Researcher: The target is a putative bacterial pre-16S rRNA nuclease, or possibly one domain of it.

Target sequence: MDKQFNTLIAFDFGLKYIGVAVGQSITKTASPLTSFIRYQNKTPWDLIKKLIDDWKPDAIILGLSLKMDGSTQSITDEIRLFKQDLEKRHTIPIFEIDERLTTKEAKSRIFAKRGYKGLSREAINEVSAQLILESWWSEHPE

Starting binder: MSELERKMKAAFDEVLAEFEASGVSLSLKKELDSHDDKQAGLGKRSPERTKLKFKYEAKLKEEWEARQ

Which site are we considering?

Modeller: The target's strand residues V22 to Q24 and T29 to T34, the loop between them, and nearby helices. All structures here are predicted, and each effect on binding is a model's judgment of the interface rather than a measurement.

Researcher: What do P47K and A58V do in the binder's third helix?

Modeller: The start has no reliable pose, so neither old residue has known partners. The predicted effect is neutral and the placement stays uncertain, so the start remains the incumbent, our best design so far.

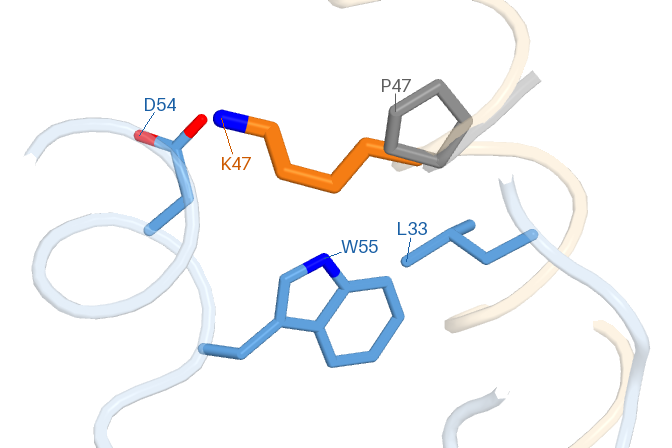
P47K near target L33, D54 and W55, with the old side chain gray, the new one orange and target residues blue. Throughout, dashed lines are the polar contacts of just the one model drawn; only those that persist from model to model count as bonds in the text.

Researcher: And R45I in the loop, with T50Y, K51V and K53L in that helix?

Modeller: Again there are no old contacts to go on. The design comes out behind in the prediction. These more hydrophobic side chains yield no dependable pose, leaving the cause unclear.

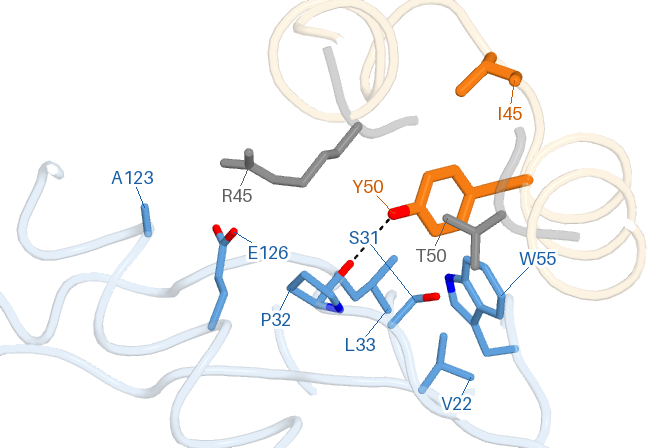
T50Y and R45I near target L33, W55 and E126.

Researcher: What about P47V with F54L?

Modeller: Their original partners are also unknown. The pair is computed to be unfavorable, and with the binder still unplaced, contacts cannot explain why.

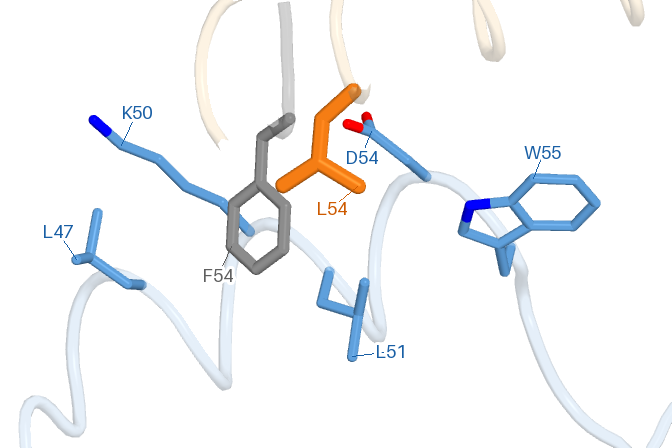
F54L near target L51, D54 and W55, with the old binder laid onto the new pose.

Researcher: Suppose we combine K7E, F12Y, R45A and A58V, still without a pose to consult.

Modeller: The predicted effect is positive, and this becomes the incumbent. The binder now settles, with A45 grazing target L33 and V58 brushing target Q24 and T27. Binder E7 and Y12 make no lasting contact. These light touches explain little, and no single mutation can take the credit.

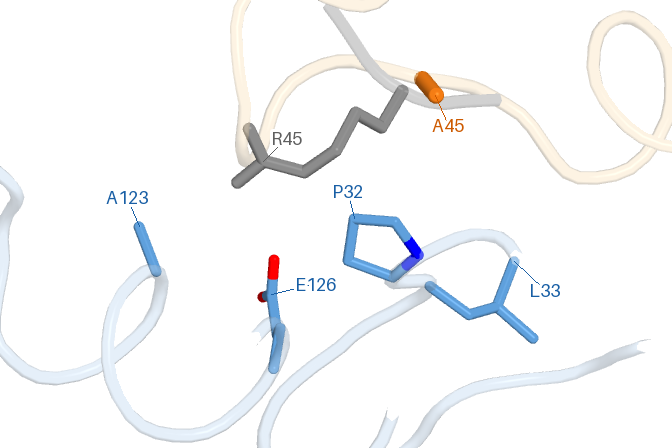
R45A near target P32, L33 and E126.

Researcher: From there, A11I, K30D, E57Q and E65D?

Modeller: Only binder E57 engages the target, hydrogen bonding to Q24 and T29 and resting against T29. The set is expected to reduce affinity. The pose becomes uncertain, and any of the four could be responsible.

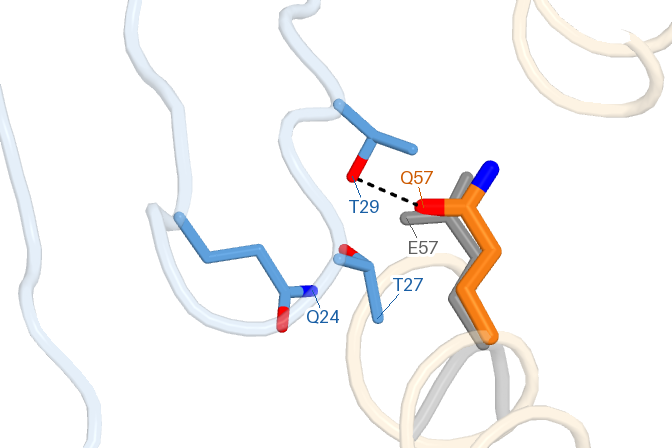
E57Q near target Q24, T27 and T29.

Researcher: How do E3K and A45R fare?

Modeller: Binder E3 is off the interface, while A45 skims target L33. This design falls behind in the prediction. No clear pose survives to show whether the added positive charge matters.

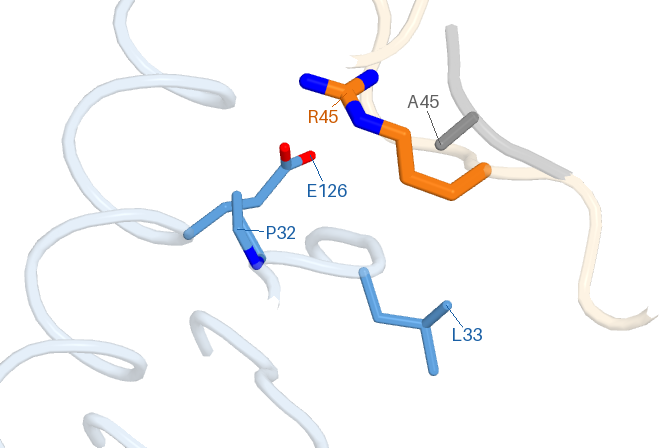
A45R near target P32, L33 and E126.

Researcher: What if A45R comes with D13E and P47K?

Modeller: Binder P47 lies against target W55, A45 grazes target L33, and D13 has no steady partner. The combination is computed to be unfavorable. It too cannot be placed reliably, so the cause stays open.

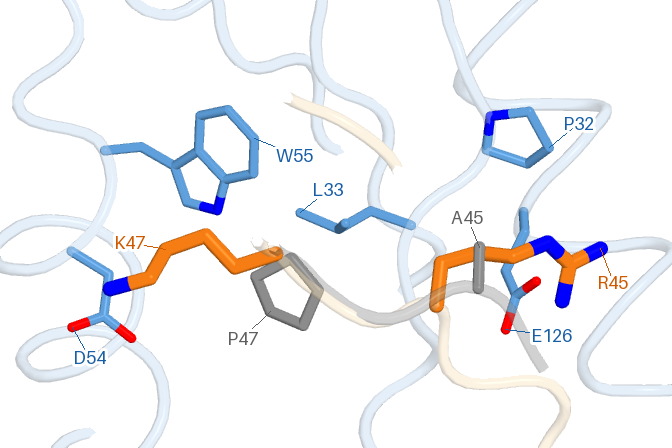
P47K and A45R near target L33, D54, W55 and E126.

Researcher: Consider A45I, E57I, V58Y and K61A.

Modeller: Binder A45 and V58 touch lightly, E57 bonds to target Q24 and T29, and K61 leans on target I26 and T27. The predicted effect is strongly negative, and the pose dissolves. Isoleucine cannot make those side-chain hydrogen bonds and alanine lacks lysine's reach, so both are plausible contributors.

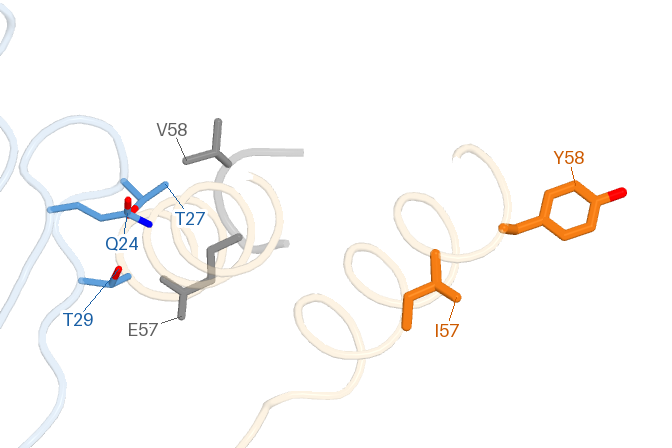
E57I and V58Y near target Q24, T27 and T29, with the variant laid onto the earlier pose.

Researcher: And D37N with L42G?

Modeller: Binder D37 hydrogen bonds to target Y116, while L42 has no stable contact. The design lands far behind in the prediction, without a trustworthy pose. Losing the charge may matter, or glycine may loosen the binder's loop.

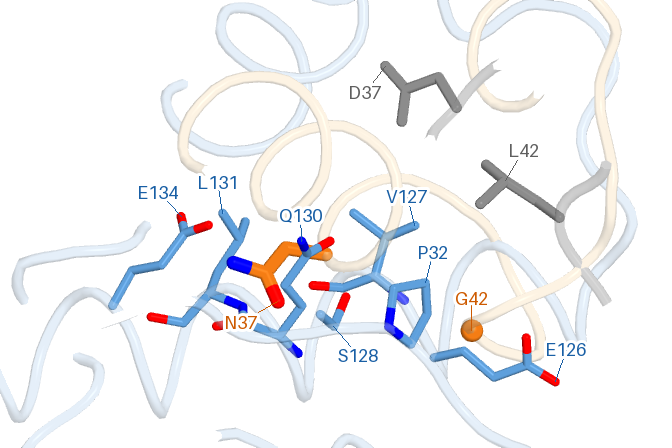
D37N and L42G near target P32, E126 and Q130, with the variant laid onto the earlier pose.

Researcher: What about L42V with E57Q?

Modeller: Binder L42 is unengaged, and E57 holds target Q24 and T29. This pair is expected to enhance affinity and is carried forward. V42 makes no steady contact, while Q57 keeps both hydrogen bonds, suggesting that they need no charge. Elsewhere, binder K51 gains a salt bridge to target D54, which may help.

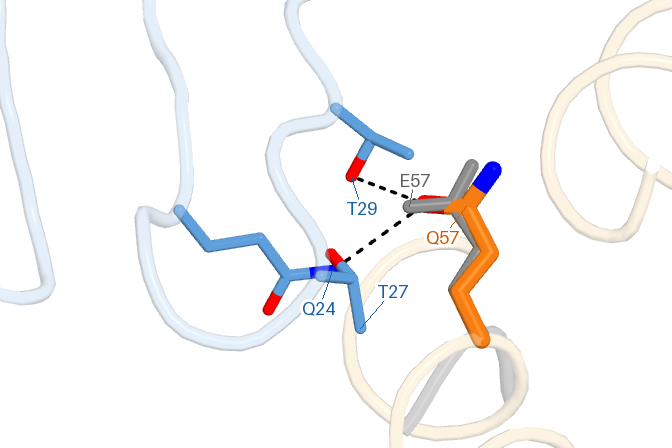
E57Q beside target Q24, T27 and T29.

Researcher: Then K51R, F54A and V58F?

Modeller: Binder K51 pairs with target D54, bonds to its backbone and lies against target W55. Binder F54 nestles among target V22, G23, Q24, S31 and W55, with a backbone hydrogen bond to Q24. V58 only brushes the surface. The set is computed to be highly unfavorable, and no firm pose remains. Removing the well-packed ring is the likeliest cause, though it is not isolated.

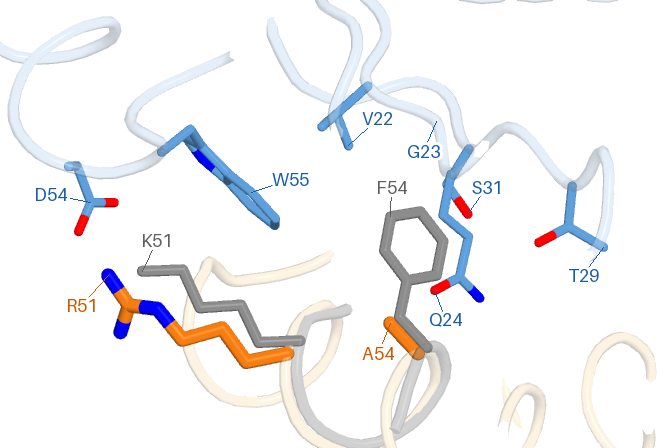
F54A and K51R near target V22, Q24, D54 and W55, with the variant laid onto the earlier pose.

Researcher: What happens with V24G and K29A?

Modeller: Binder V24 sits in a loop off the interface, and K29, in the second helix, rests on target T29. The design comes out ahead in the prediction and becomes the incumbent. G24 stays unengaged, A29 meets target T27, and binder K51 loses its salt bridge. A smaller side chain may let the helix sit closer, but the contacts offer no clear explanation.

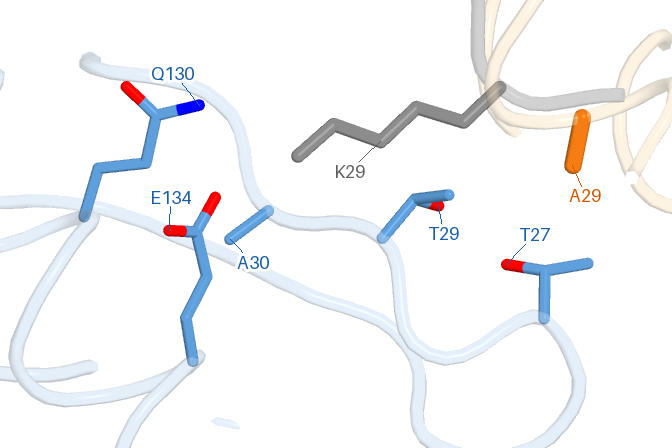
K29A near target T27, T29 and A30.

Researcher: On that design, D36Q and A45R?

Modeller: Neither old residue has a steady target contact here. The predicted effect is negative, even though R45 packs against target P32 and forms a salt bridge with target E126, while Q36 stays unengaged. An attractive new contact does not guarantee a better design.

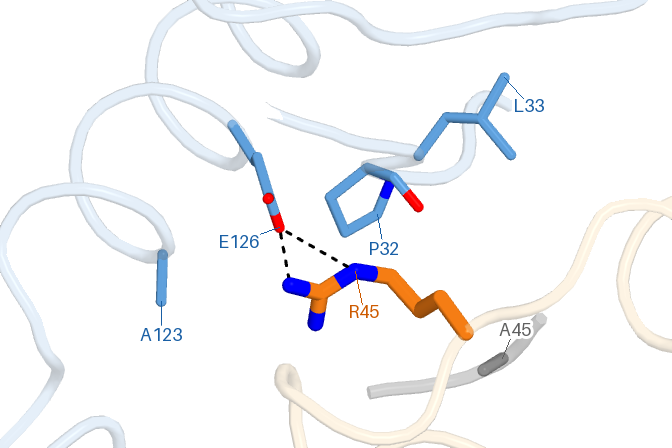
A45R near target P32, L33 and E126.

Researcher: And D36Q with P47K?

Modeller: Binder D36 has no partner, and P47 grazes target L33 and W55. These mutations are expected to reduce affinity. K47 lies against target D54 and W55 and forms a salt bridge with D54, but it also approaches target K50, a like charge. That repulsion may cost something, as may D36Q, which is shared with the previous design.

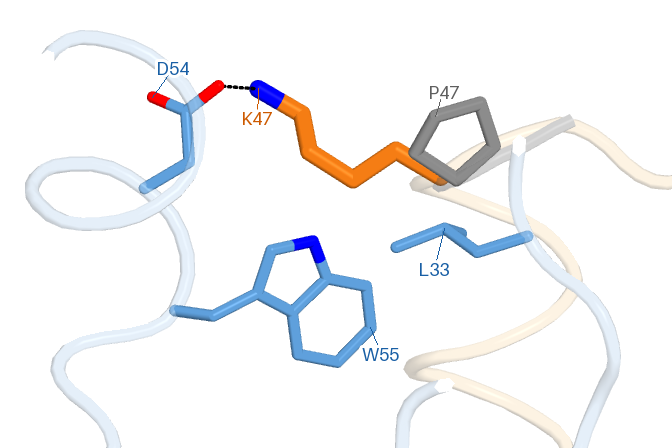
P47K near target L33, D54 and W55.

Researcher: What if P47K comes with E31M and Q57E?

Modeller: Binder P47 makes those same light touches, E31 has none, and Q57 bonds to target Q24 and T29. This is computed to be favorable, giving a new incumbent. K47 again meets target D54 and W55, salt bridge included, now without the nearby like charge. E57 keeps the hydrogen bonds, and M31 stays unengaged. The pose shifts, bringing binder L32 onto target T29, while binder A29 and V42 lose contacts. Cleaner charge pairing may contribute.

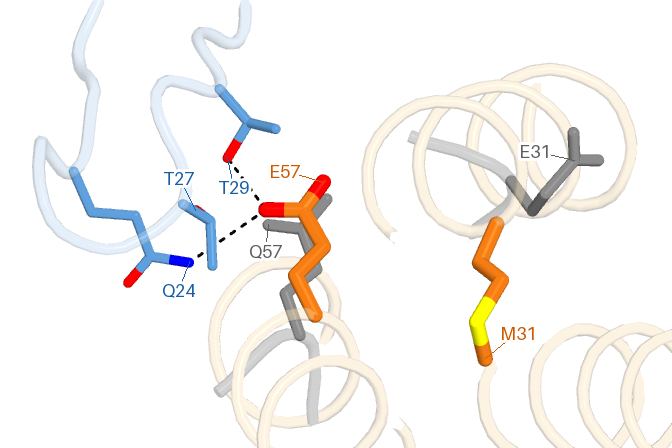
Q57E and E31M near target Q24, T27 and T29.

Researcher: How about L32F, K47R, F54Y and E57G?

Modeller: All four old residues contact the target: L32 at T29, K47 at D54 and W55, F54 between the strands and W55, and E57 at Q24 and T29. The prediction puts this design far behind, with no credible pose. Glycine removes the side-chain hydrogen bonds and can weaken a helix, while tyrosine's hydroxyl may crowd a snug site.

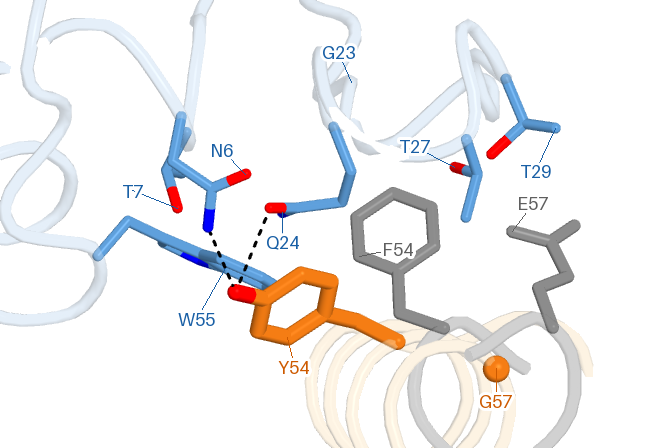
F54Y and E57G near target G23, Q24, T29 and W55.

Researcher: What do D13E and A45R do on this incumbent?

Modeller: Binder D13 is off the interface, and A45 skims target L33. The pair is expected to reduce affinity sharply. The pose moves, E13 finds no partner, and R45 rests on target P32 without a salt bridge. An unpaired charge there could be costly.

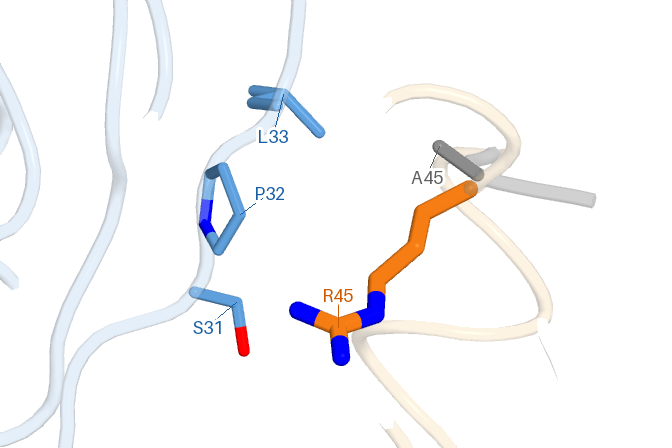
A45R near target S31, P32 and L33.

Researcher: And H35I with A45R?

Modeller: Binder H35, in the second helix, has no steady contact, and A45 again skims target L33. The predicted effect is positive, and both mutations are kept. R45 packs on target L33, hydrogen bonds to its backbone and forms a salt bridge with target E126, despite the like charge of target R114 nearby. I35 makes no steady contact but may help position the loop. Since the other designs with A45R fell behind, arginine's value seems to depend on its surroundings.

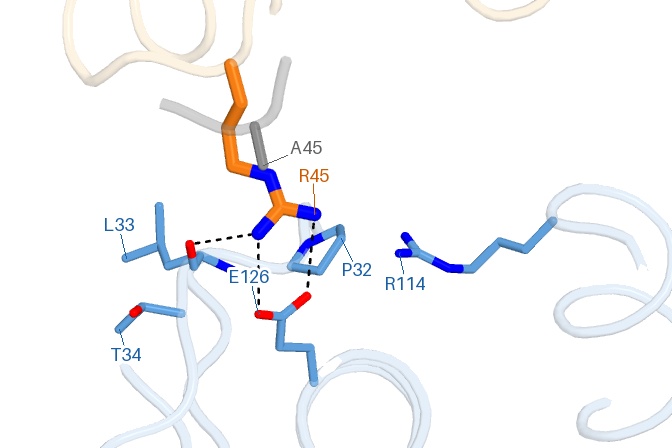
A45R near target L33, R114 and E126.

Researcher: Which design is best overall?

Modeller: That one, which comes out far ahead of the start in the prediction and has a confidently modelled interface. It carries K7E, F12Y, V24G, K29A, E31M, H35I, L42V, P47K and A58V, with R45 and E57 back as they began.

Final binder: MSELEREMKAAYDEVLAEFEASGGSLSLAKMLDSIDDKQAGVGKRSKERTKLKFKYEVKLKEEWEARQ

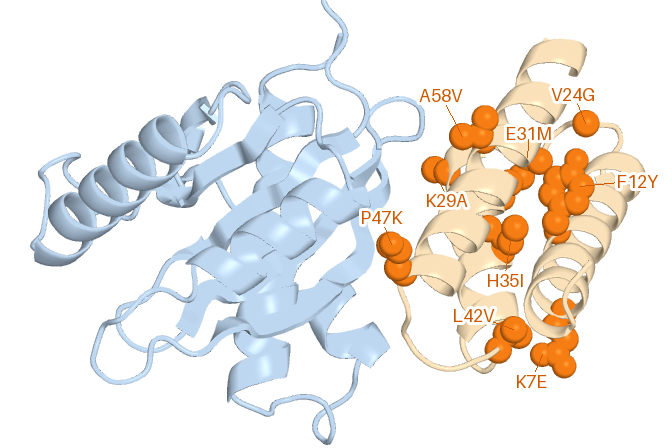
The final complex, with the target pale blue, the binder pale orange and side chains that differ from the start as orange spheres.

Researcher: So what does this target want from a binder?

Modeller: The predictions favor an interface built on the binder's third helix. Phenylalanine at 54 packs between the target's strands and W55, and glutamate or glutamine at 57 bonds to target Q24 and T29. Lysine at 47 pairs with target D54, binder T50 and K51 cover target W55, and binder K61 lies along target I26 and T27.

From the second helix, L32 rests on target T29, and aspartates at 36 and 37 pair with target K113. Arginine at 45 suits the site in some settings, notably when it reaches both target E126 and the L33 backbone.

The predictions argue against replacing binder F54, removing the polar side chain at 57, or neutralizing 36 or 37. Each of those changes came with other mutations, so these cautions remain inferences.